The target was an SCP2 domain-containing protein.

Target sequence: MFWSVTTGSYLKLNPTEAVKDPSIFKVARLFKILEGAMQDDKDNLIEKVRGIYCFKVKNSEGKEGMWIINAKTGRGSVVYNGKEKPDVTFIMKDEDVVDLISGKLNPQKAFFQGKIKIQGNMGLALKLTELQKRASTRIEELKAKL

Starting antibody Fv, with the heavy chain (HC) and light chain (LC) each numbered sequentially: VH: QVQLQESGPGLVKPSETLSLTCTVSGFSISSYFLHWVRQAPGKGLEWLGVIYKNGRTYYNTPFTSRLTISVDTSKNQFSLKLSSVTAADTAVYYCARQDDGAFDHWGQGTLVTVSS VL: EIVLTQSPDFQSVTPKEKVTITCRASQRVSNYLHWYQQKPDQSPKLLIKHASTPVSGIPSRFSGSGSGTDFTLTINSLEAEDAATYYCQQNLFVMFTFGQGTKLEIK

In silico complex, binder last:
Amino acid sequence: MFWSVTTGSYLKLNPTEAVKDPSIFKVARLFKILEGAMQDDKDNLIEKVRGIYCFKVKNSEGKEGMWIINAKTGRGSVVYNGKEKPDVTFIMKDEDVVDLISGKLNPQKAFFQGKIKIQGNMGLALKLTELQKRASTRIEELKAKL
Amino acid sequence: QVQLQESGPGLVKPSETLSLTCTVSGFSISSYFLHWVRQAPGKGLEWLGVIYKNGRTYYNTPFTSRLTISVDTSKNQFSLKLSSVTAADTAVYYCARQDDGAFDHWGQGTLVTVSS
Amino acid sequence: EIVLTQSPDFQSVTPKEKVTITCRASQRVSNYLHWYQQKPDQSPKLLIKHASTPVSGIPSRFSGSGSGTDFTLTINSLEAEDAATYYCQQNLFVMFTFGQGTKLEIK
Repeated sequence: MFWSVTTGSYLKLNPTEAVKDPSIFKVARLFKILEGAMQDDKDNLIEKVRGIYCFKVKNSEGKEGMWIINAKTGRGSVVYNGKEKPDVTFIMKDEDVVDLISGKLNPQKAFFQGKIKIQGNMGLALKLTELQKRASTRIEELKAKL
Repeated sequence: QVQLQESGPGLVKPSETLSLTCTVSGFSISSYFLHWVRQAPGKGLEWLGVIYKNGRTYYNTPFTSRLTISVDTSKNQFSLKLSSVTAADTAVYYCARQDDGAFDHWGQGTLVTVSS
Repeated sequence: EIVLTQSPDFQSVTPKEKVTITCRASQRVSNYLHWYQQKPDQSPKLLIKHASTPVSGIPSRFSGSGSGTDFTLTINSLEAEDAATYYCQQNLFVMFTFGQGTKLEIK
């Protein structure tokens, strides 16, 4: 049995440490782009989805961040550490969210590998593809302006 | 050559548990998602559920309280148990292999009759 | 739950004619839609995967088209052996569904 030296110096095992600055997460730009896409209202995304999504994201350092995506009311919003009660929560690693949206990660395989944990309304989970498509379209629109 | 073969009792009494095994050859079940699908006489195809090599499953909503799918990777087999059966569960049961979302190989199917 | 609605339920067709079968999804499934042929007393056979990609060995008269919610299976010049029931199937995520089926008969 190997044991750490001293001081109870085993590494910090609390993975739920809240983070004030979302920029340490790779997905922060993605969620900002999604907010812009929802508020543009080109595809009636709110009408198609009608759900409040929570993404709980852990980065490679074990830091945890949370986004509330309101695709249910108004023009939609994405709020870091938001207070709205979600209809469905996705629990994923930061890199895996990026890989999912880029098409590098297959959603079904990711679910069965435990890379996507879902709590709440599975019917709304199925509508994730509408969110993903709109985000991808917005990214391509932004690239075309450059 | 890829083959899937269903086996198990063809007659099951109401309220009992229907139990089937799919034995596969020509591929490792650890490399694919594996499915059970059924078809009542004269009716369409009904998806029952899927299993991954780590034992994780997802079931069609009407069956979540009665269905268990399990895998034994060492035997290249996976199985289905459906509890509390009724006449409505009389069907041909197929096992199938998924390749990127499509069912590219199917067993020949086995008829299970639920009758007194 | 994603419901797939096929049209028509049944069609009696003359050999050599073009046949079109539709599948409509209750929500967008991108190209995660597949077509199967099932002859009497046989297992289903995969024809078209991902909306439009024929499986190796399938006659060239079969083709698929569509994306999103509306999909079509086309048999360009029907042959007698094509009498069967045809199903669409989706796999957008973890829950799979089949359409109710379209039965084709020759006559």

All structures and binding outcomes described here were predicted by computation, and none was measured.

## Design 1: HC Q98Y

HC Q98Y made predicted binding far weaker than in the starting design, which remained the baseline. The glutamine, in CDR-H3, had formed a hydrogen bond with target Q108, whereas the tyrosine variant could not be placed reliably. A bulky ring probably could not reproduce that polar contact.

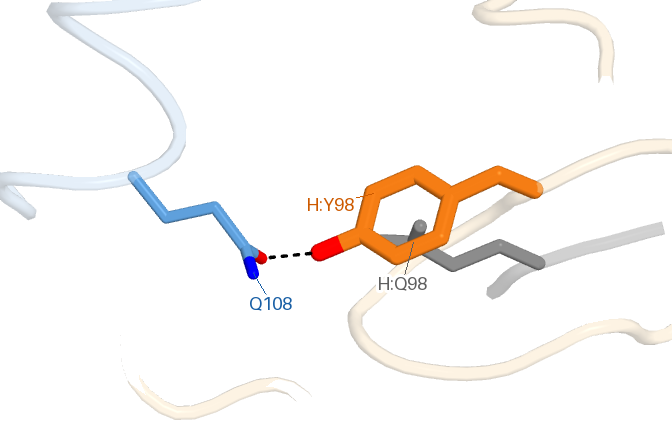
HC Q98Y beside target Q108, with the old side chain in gray, the new one in orange and the target in blue. These views use one predicted model apiece and draw its polar contacts as dashes; the text counts only contacts that most of the models share.

## Design 2: HC Y52T

With HC Y52T in CDR-H2, the ranking was essentially unchanged, and the edit was not kept. The tyrosine had rested against target F112 and Q113; threonine made no lasting contact, and HC V50, N54 and R56 also lost interactions with F112. Gains elsewhere, including a salt bridge from HC D100 to target K109, may have compensated.

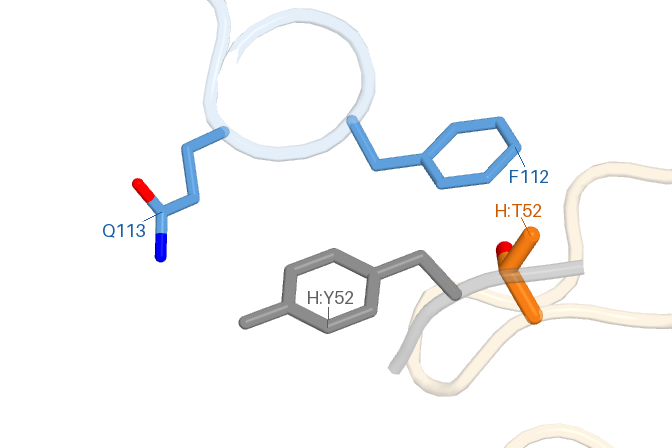
HC Y52T with target F112 and Q113.

## Design 3: HC Y58A and HC D100R

The combination of HC Y58A and HC D100R ranked lower and was dropped. HC Y58 in CDR-H2 had covered target F111, F112 and M122, while HC D100 in CDR-H3 had only grazed target N106. Lost hydrophobic surface or the reversed charge could have been responsible, but the variant's placement was uncertain and the edits were not separated.

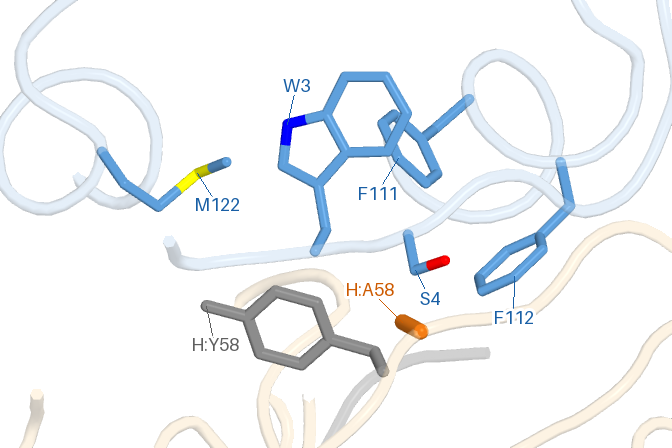
HC Y58A with target W3, S4, F111, F112 and M122.

## Design 4: LC F93S

LC F93S was predicted to be very harmful, so the baseline stood. This CDR-L3 phenylalanine had nestled among target P107, Q108, F111, I118 and L126. No dependable complex emerged with serine, which was presumably too small and polar for this largely hydrophobic patch.

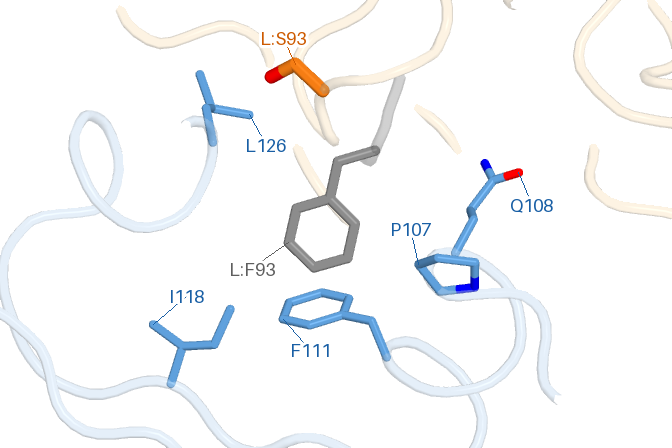
LC F93S laid onto the earlier design's pose, with target P107, Q108, F111, I118 and L126.

## Design 5: HC R56Y and LC Q27E

Together, HC R56Y and LC Q27E made the modelled interaction far weaker, and neither was retained. The CDR-H2 arginine had leaned on target F112, and the CDR-L1 glutamine had brushed target L126, K127 and T129. Without a trustworthy model of the new complex, the loss could not be assigned to either edit.

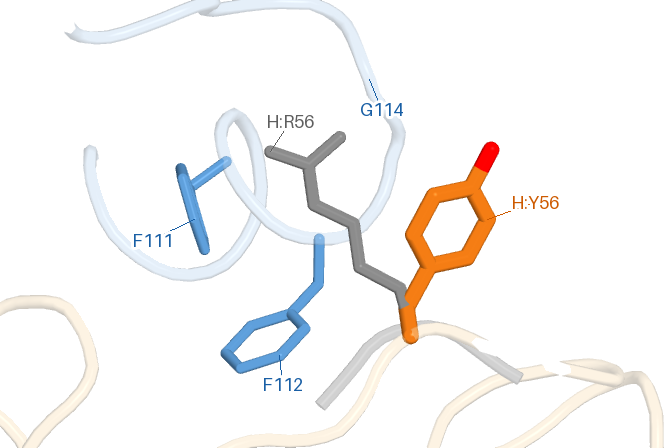
HC R56Y with target F111, F112 and G114.

## Design 6: HC G101D and LC F96I

The design carrying HC G101D and LC F96I was predicted to bind better and became the baseline. In CDR-H3, aspartate just reached target Q108, where glycine had made no stable contact. In CDR-L3, isoleucine met Q108 more lightly than phenylalanine had, and LC V94 lost its packing there. More polar, less crowded surroundings may have suited this target glutamine, although neither edit was tested alone.

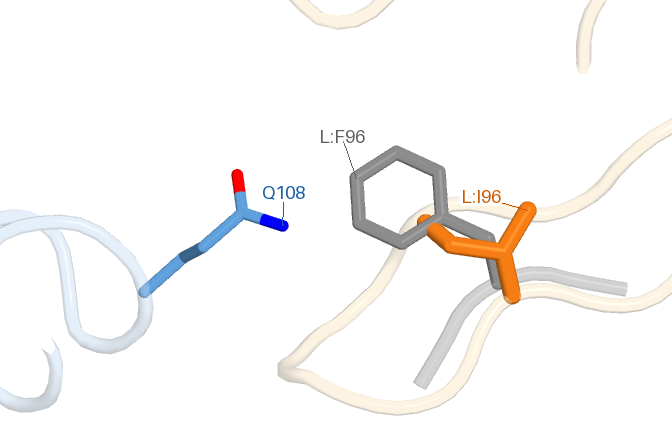
LC F96I beside target Q108.

## Design 7: LC F93L

LC F93L strengthened predicted binding and was carried forward. Leucine preserved the contacts with target P107, F111 and L126 and the backbone hydrogen bond to Q108, but gave up packing against Q108 and I118; HC Y58 also lost target M122. New hydrogen bonds joined HC R56 to the target F112 backbone, HC D101 to target N106, and LC Q27 to the target L126 backbone. Unlike serine, leucine remained hydrophobic, and its smaller size may have let the surrounding loops settle.

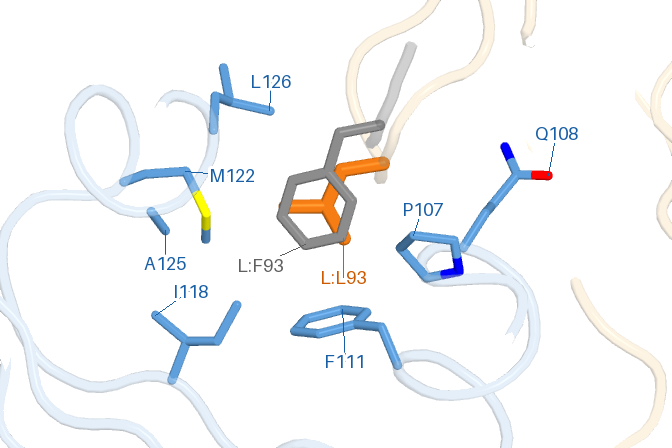
LC F93L with target P107, Q108, F111, I118, M122, A125 and L126.

## Design 8: LC Y32S

LC Y32S ranked far lower than the new baseline and was discarded. The CDR-L1 tyrosine had lain against target P107, whereas serine held no persistent contact. The binder shifted, bringing LC R28 near the like-charged target K48 and losing the hydrogen bonds gained in design 7. The ring against the proline had probably helped to orient the binder.

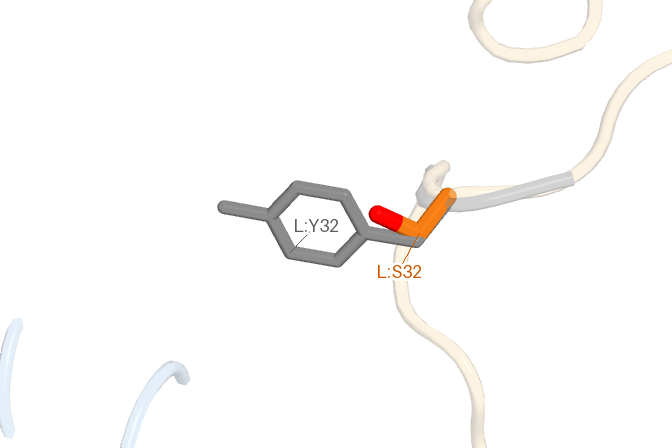
LC Y32S, with the old binder laid onto the new pose and no target residue close enough to draw.

## Design 9: LC Y32R

Predicted binding was weaker with LC Y32R, and the tyrosine stayed. Arginine maintained contact with target P107 and added N106, but LC N91 lost its hydrogen bond to target Q108. The long side chain seemed to be only a partial substitute for the ring.

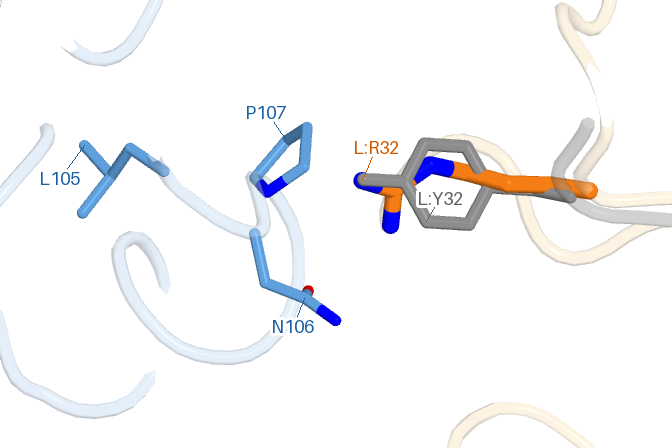
LC Y32R with target L105, N106 and P107.

## Design 10: LC S30D and LC Y32A

The pair LC S30D and LC Y32A was predicted to be very harmful and was set aside. LC S30, also in CDR-L1, had skimmed target T129 and Q132. The variant had no well-defined binding position. Removing the ring from target P107 was a plausible cause, although the added negative charge may have contributed.

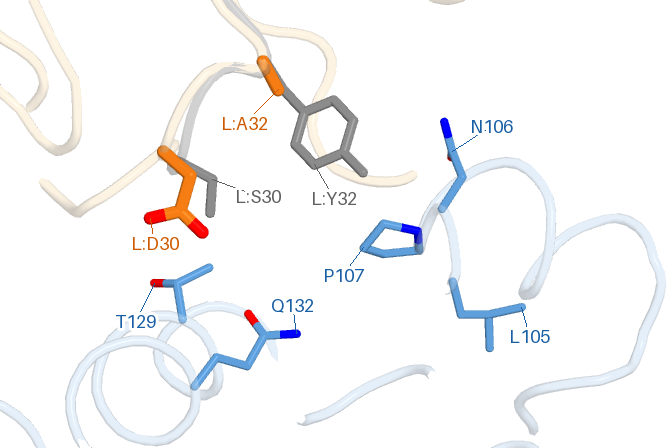
LC S30D and LC Y32A laid onto the earlier design's pose, with target L105, N106, P107, T129 and Q132.

## Design 11: LC Y32N

The modelled interaction became far weaker with LC Y32N, leaving the baseline in place. Like serine, asparagine lost target P107, and the same hydrogen bonds disappeared elsewhere. Short side chains appeared unable to bridge the gap to the proline.

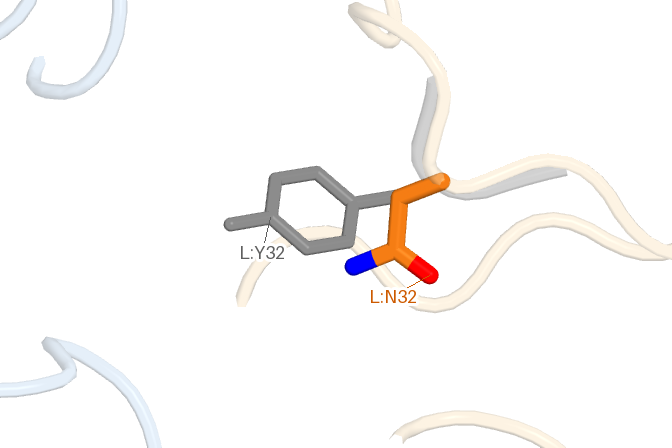
LC Y32N, with the old binder laid onto the new pose and no target residue near enough to show.

## Design 12: HC Y52V

HC Y52V was predicted to be helpful and entered the baseline. Valine held target F112 but released Q113, and HC V50, N54 and R56 lost contacts around target F111 and F112. Meanwhile, LC N91 settled against target Q108, and LC L92 formed a backbone-to-backbone hydrogen bond with it. Valine's nonpolar surface may have suited F112 better than threonine's hydroxyl, although design 2 had a different baseline.

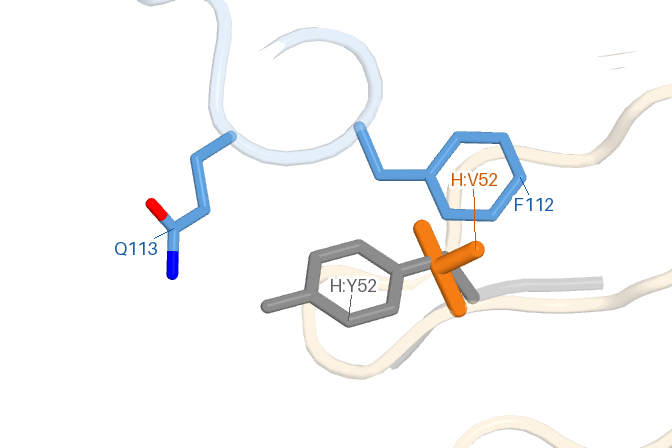
HC Y52V with target F112 and Q113.

## Design 13: HC N54I

HC N54I was predicted to be harmless but brought no gain and was not adopted. The CDR-H2 asparagine by then made only glancing contact with target F112, and isoleucine found no steady partner, suggesting that the position contributed little.

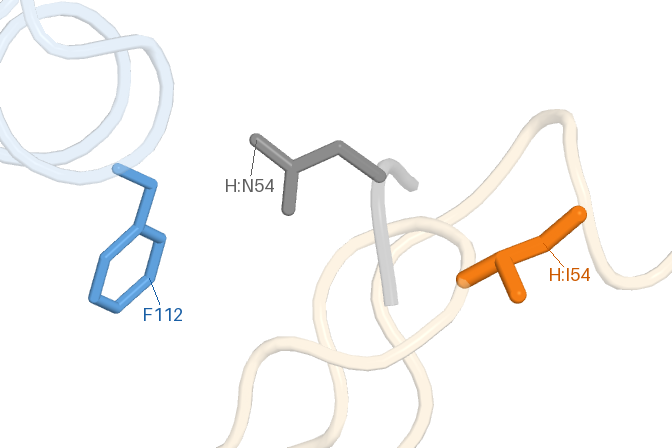
HC N54I near target F112.

## Design 14: HC Y58F and LC I96Y

With HC Y58F and LC I96Y, the design was predicted to bind worse, and the baseline was retained. HC F58 kept target F112 but lost F111. LC Y96 pressed against target Q108 and hydrogen-bonded to it, while the LC N91 and L92 contacts gained in design 12 disappeared. The larger ring may have displaced these neighbors from Q108.

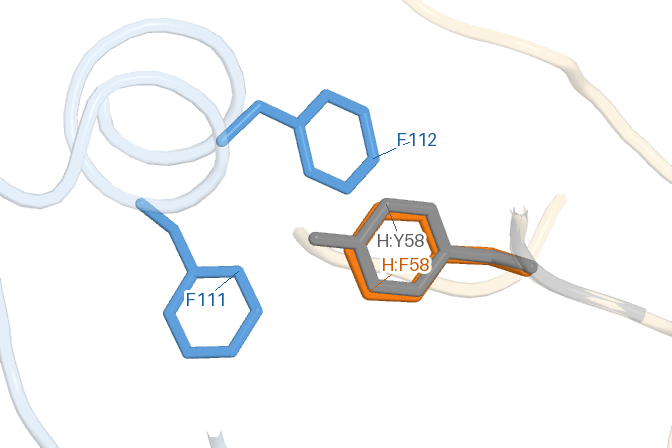
HC Y58F with target F111 and F112, the old binder laid onto the new pose.

## Design 15: LC Q27M

LC Q27M left predicted binding about the same and was not taken forward. Methionine stayed against target L126 but lacked the glutamine's hydrogen bonds to the L126 backbone and T129. Those bonds perhaps offered little net benefit over hydrogen bonding with water.

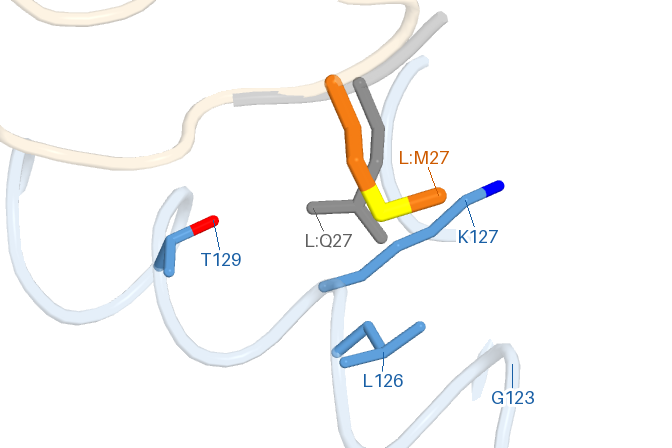
LC Q27M with target G123, L126, K127 and T129.

## Design 16: HC Y58F

On its own, HC Y58F ranked about level with the baseline, which was kept. Phenylalanine covered target F111 and F112 as tyrosine had, and HC V50 regained contact with F112. The hydroxyl thus seemed dispensable, pointing to LC I96Y, alone or in combination, as the liability in design 14.

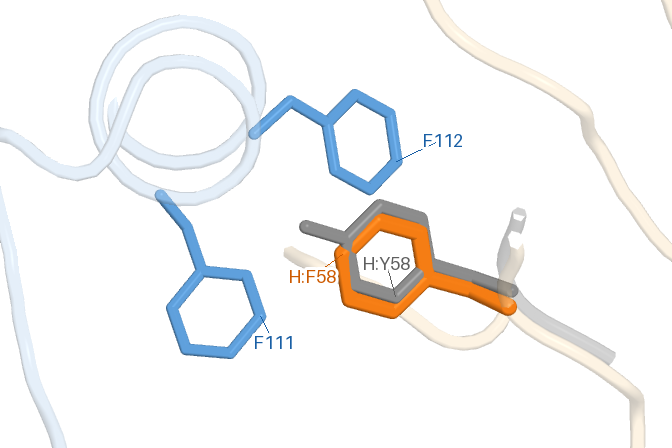
HC Y58F with target F111 and F112.

## The highest-ranked design

Design 12 was the best overall and ranked far higher than the start. It carried HC Y52V, HC G101D, LC F93L and LC F96I, and its interface was predicted with confidence.

Final sequence: VH: QVQLQESGPGLVKPSETLSLTCTVSGFSISSYFLHWVRQAPGKGLEWLGVIVKNGRTYYNTPFTSRLTISVDTSKNQFSLKLSSVTAADTAVYYCARQDDDAFDHWGQGTLVTVSS VL: EIVLTQSPDFQSVTPKEKVTITCRASQRVSNYLHWYQQKPDQSPKLLIKHASTPVSGIPSRFSGSGSGTDFTLTINSLEAEDAATYYCQQNLLVMITFGQGTKLEIK

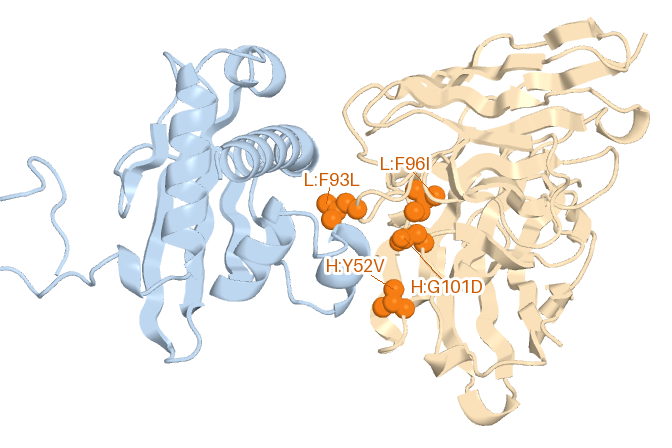
The final complex, with the target in pale blue, the binder in pale orange and the side chains that differ from the start as orange spheres.

## What the predictions favored

The predictions favored hydrophobic cover for target P107, F111, F112 and L126. Leucine at LC 93 and valine at HC 52 outranked the original aromatics, supported by HC F33, LC V94 and either tyrosine or phenylalanine at HC 58. At LC 32, tyrosine against target P107 outranked every replacement tried.

Target Q108 was best served by hydrogen bonds from HC Q98, LC N91 and the backbone of LC L92 and L93. Aspartate at HC 101, bonded to target N106, was favored together with isoleucine at LC 96. LC R28 added a salt bridge to target E130, though it was never varied, while HC 54 tolerated isoleucine and LC 27 methionine.

The predictions argued against serine at LC 93, short side chains at LC 32, and tyrosine beside target Q108 at HC 98 or, probably, LC 96.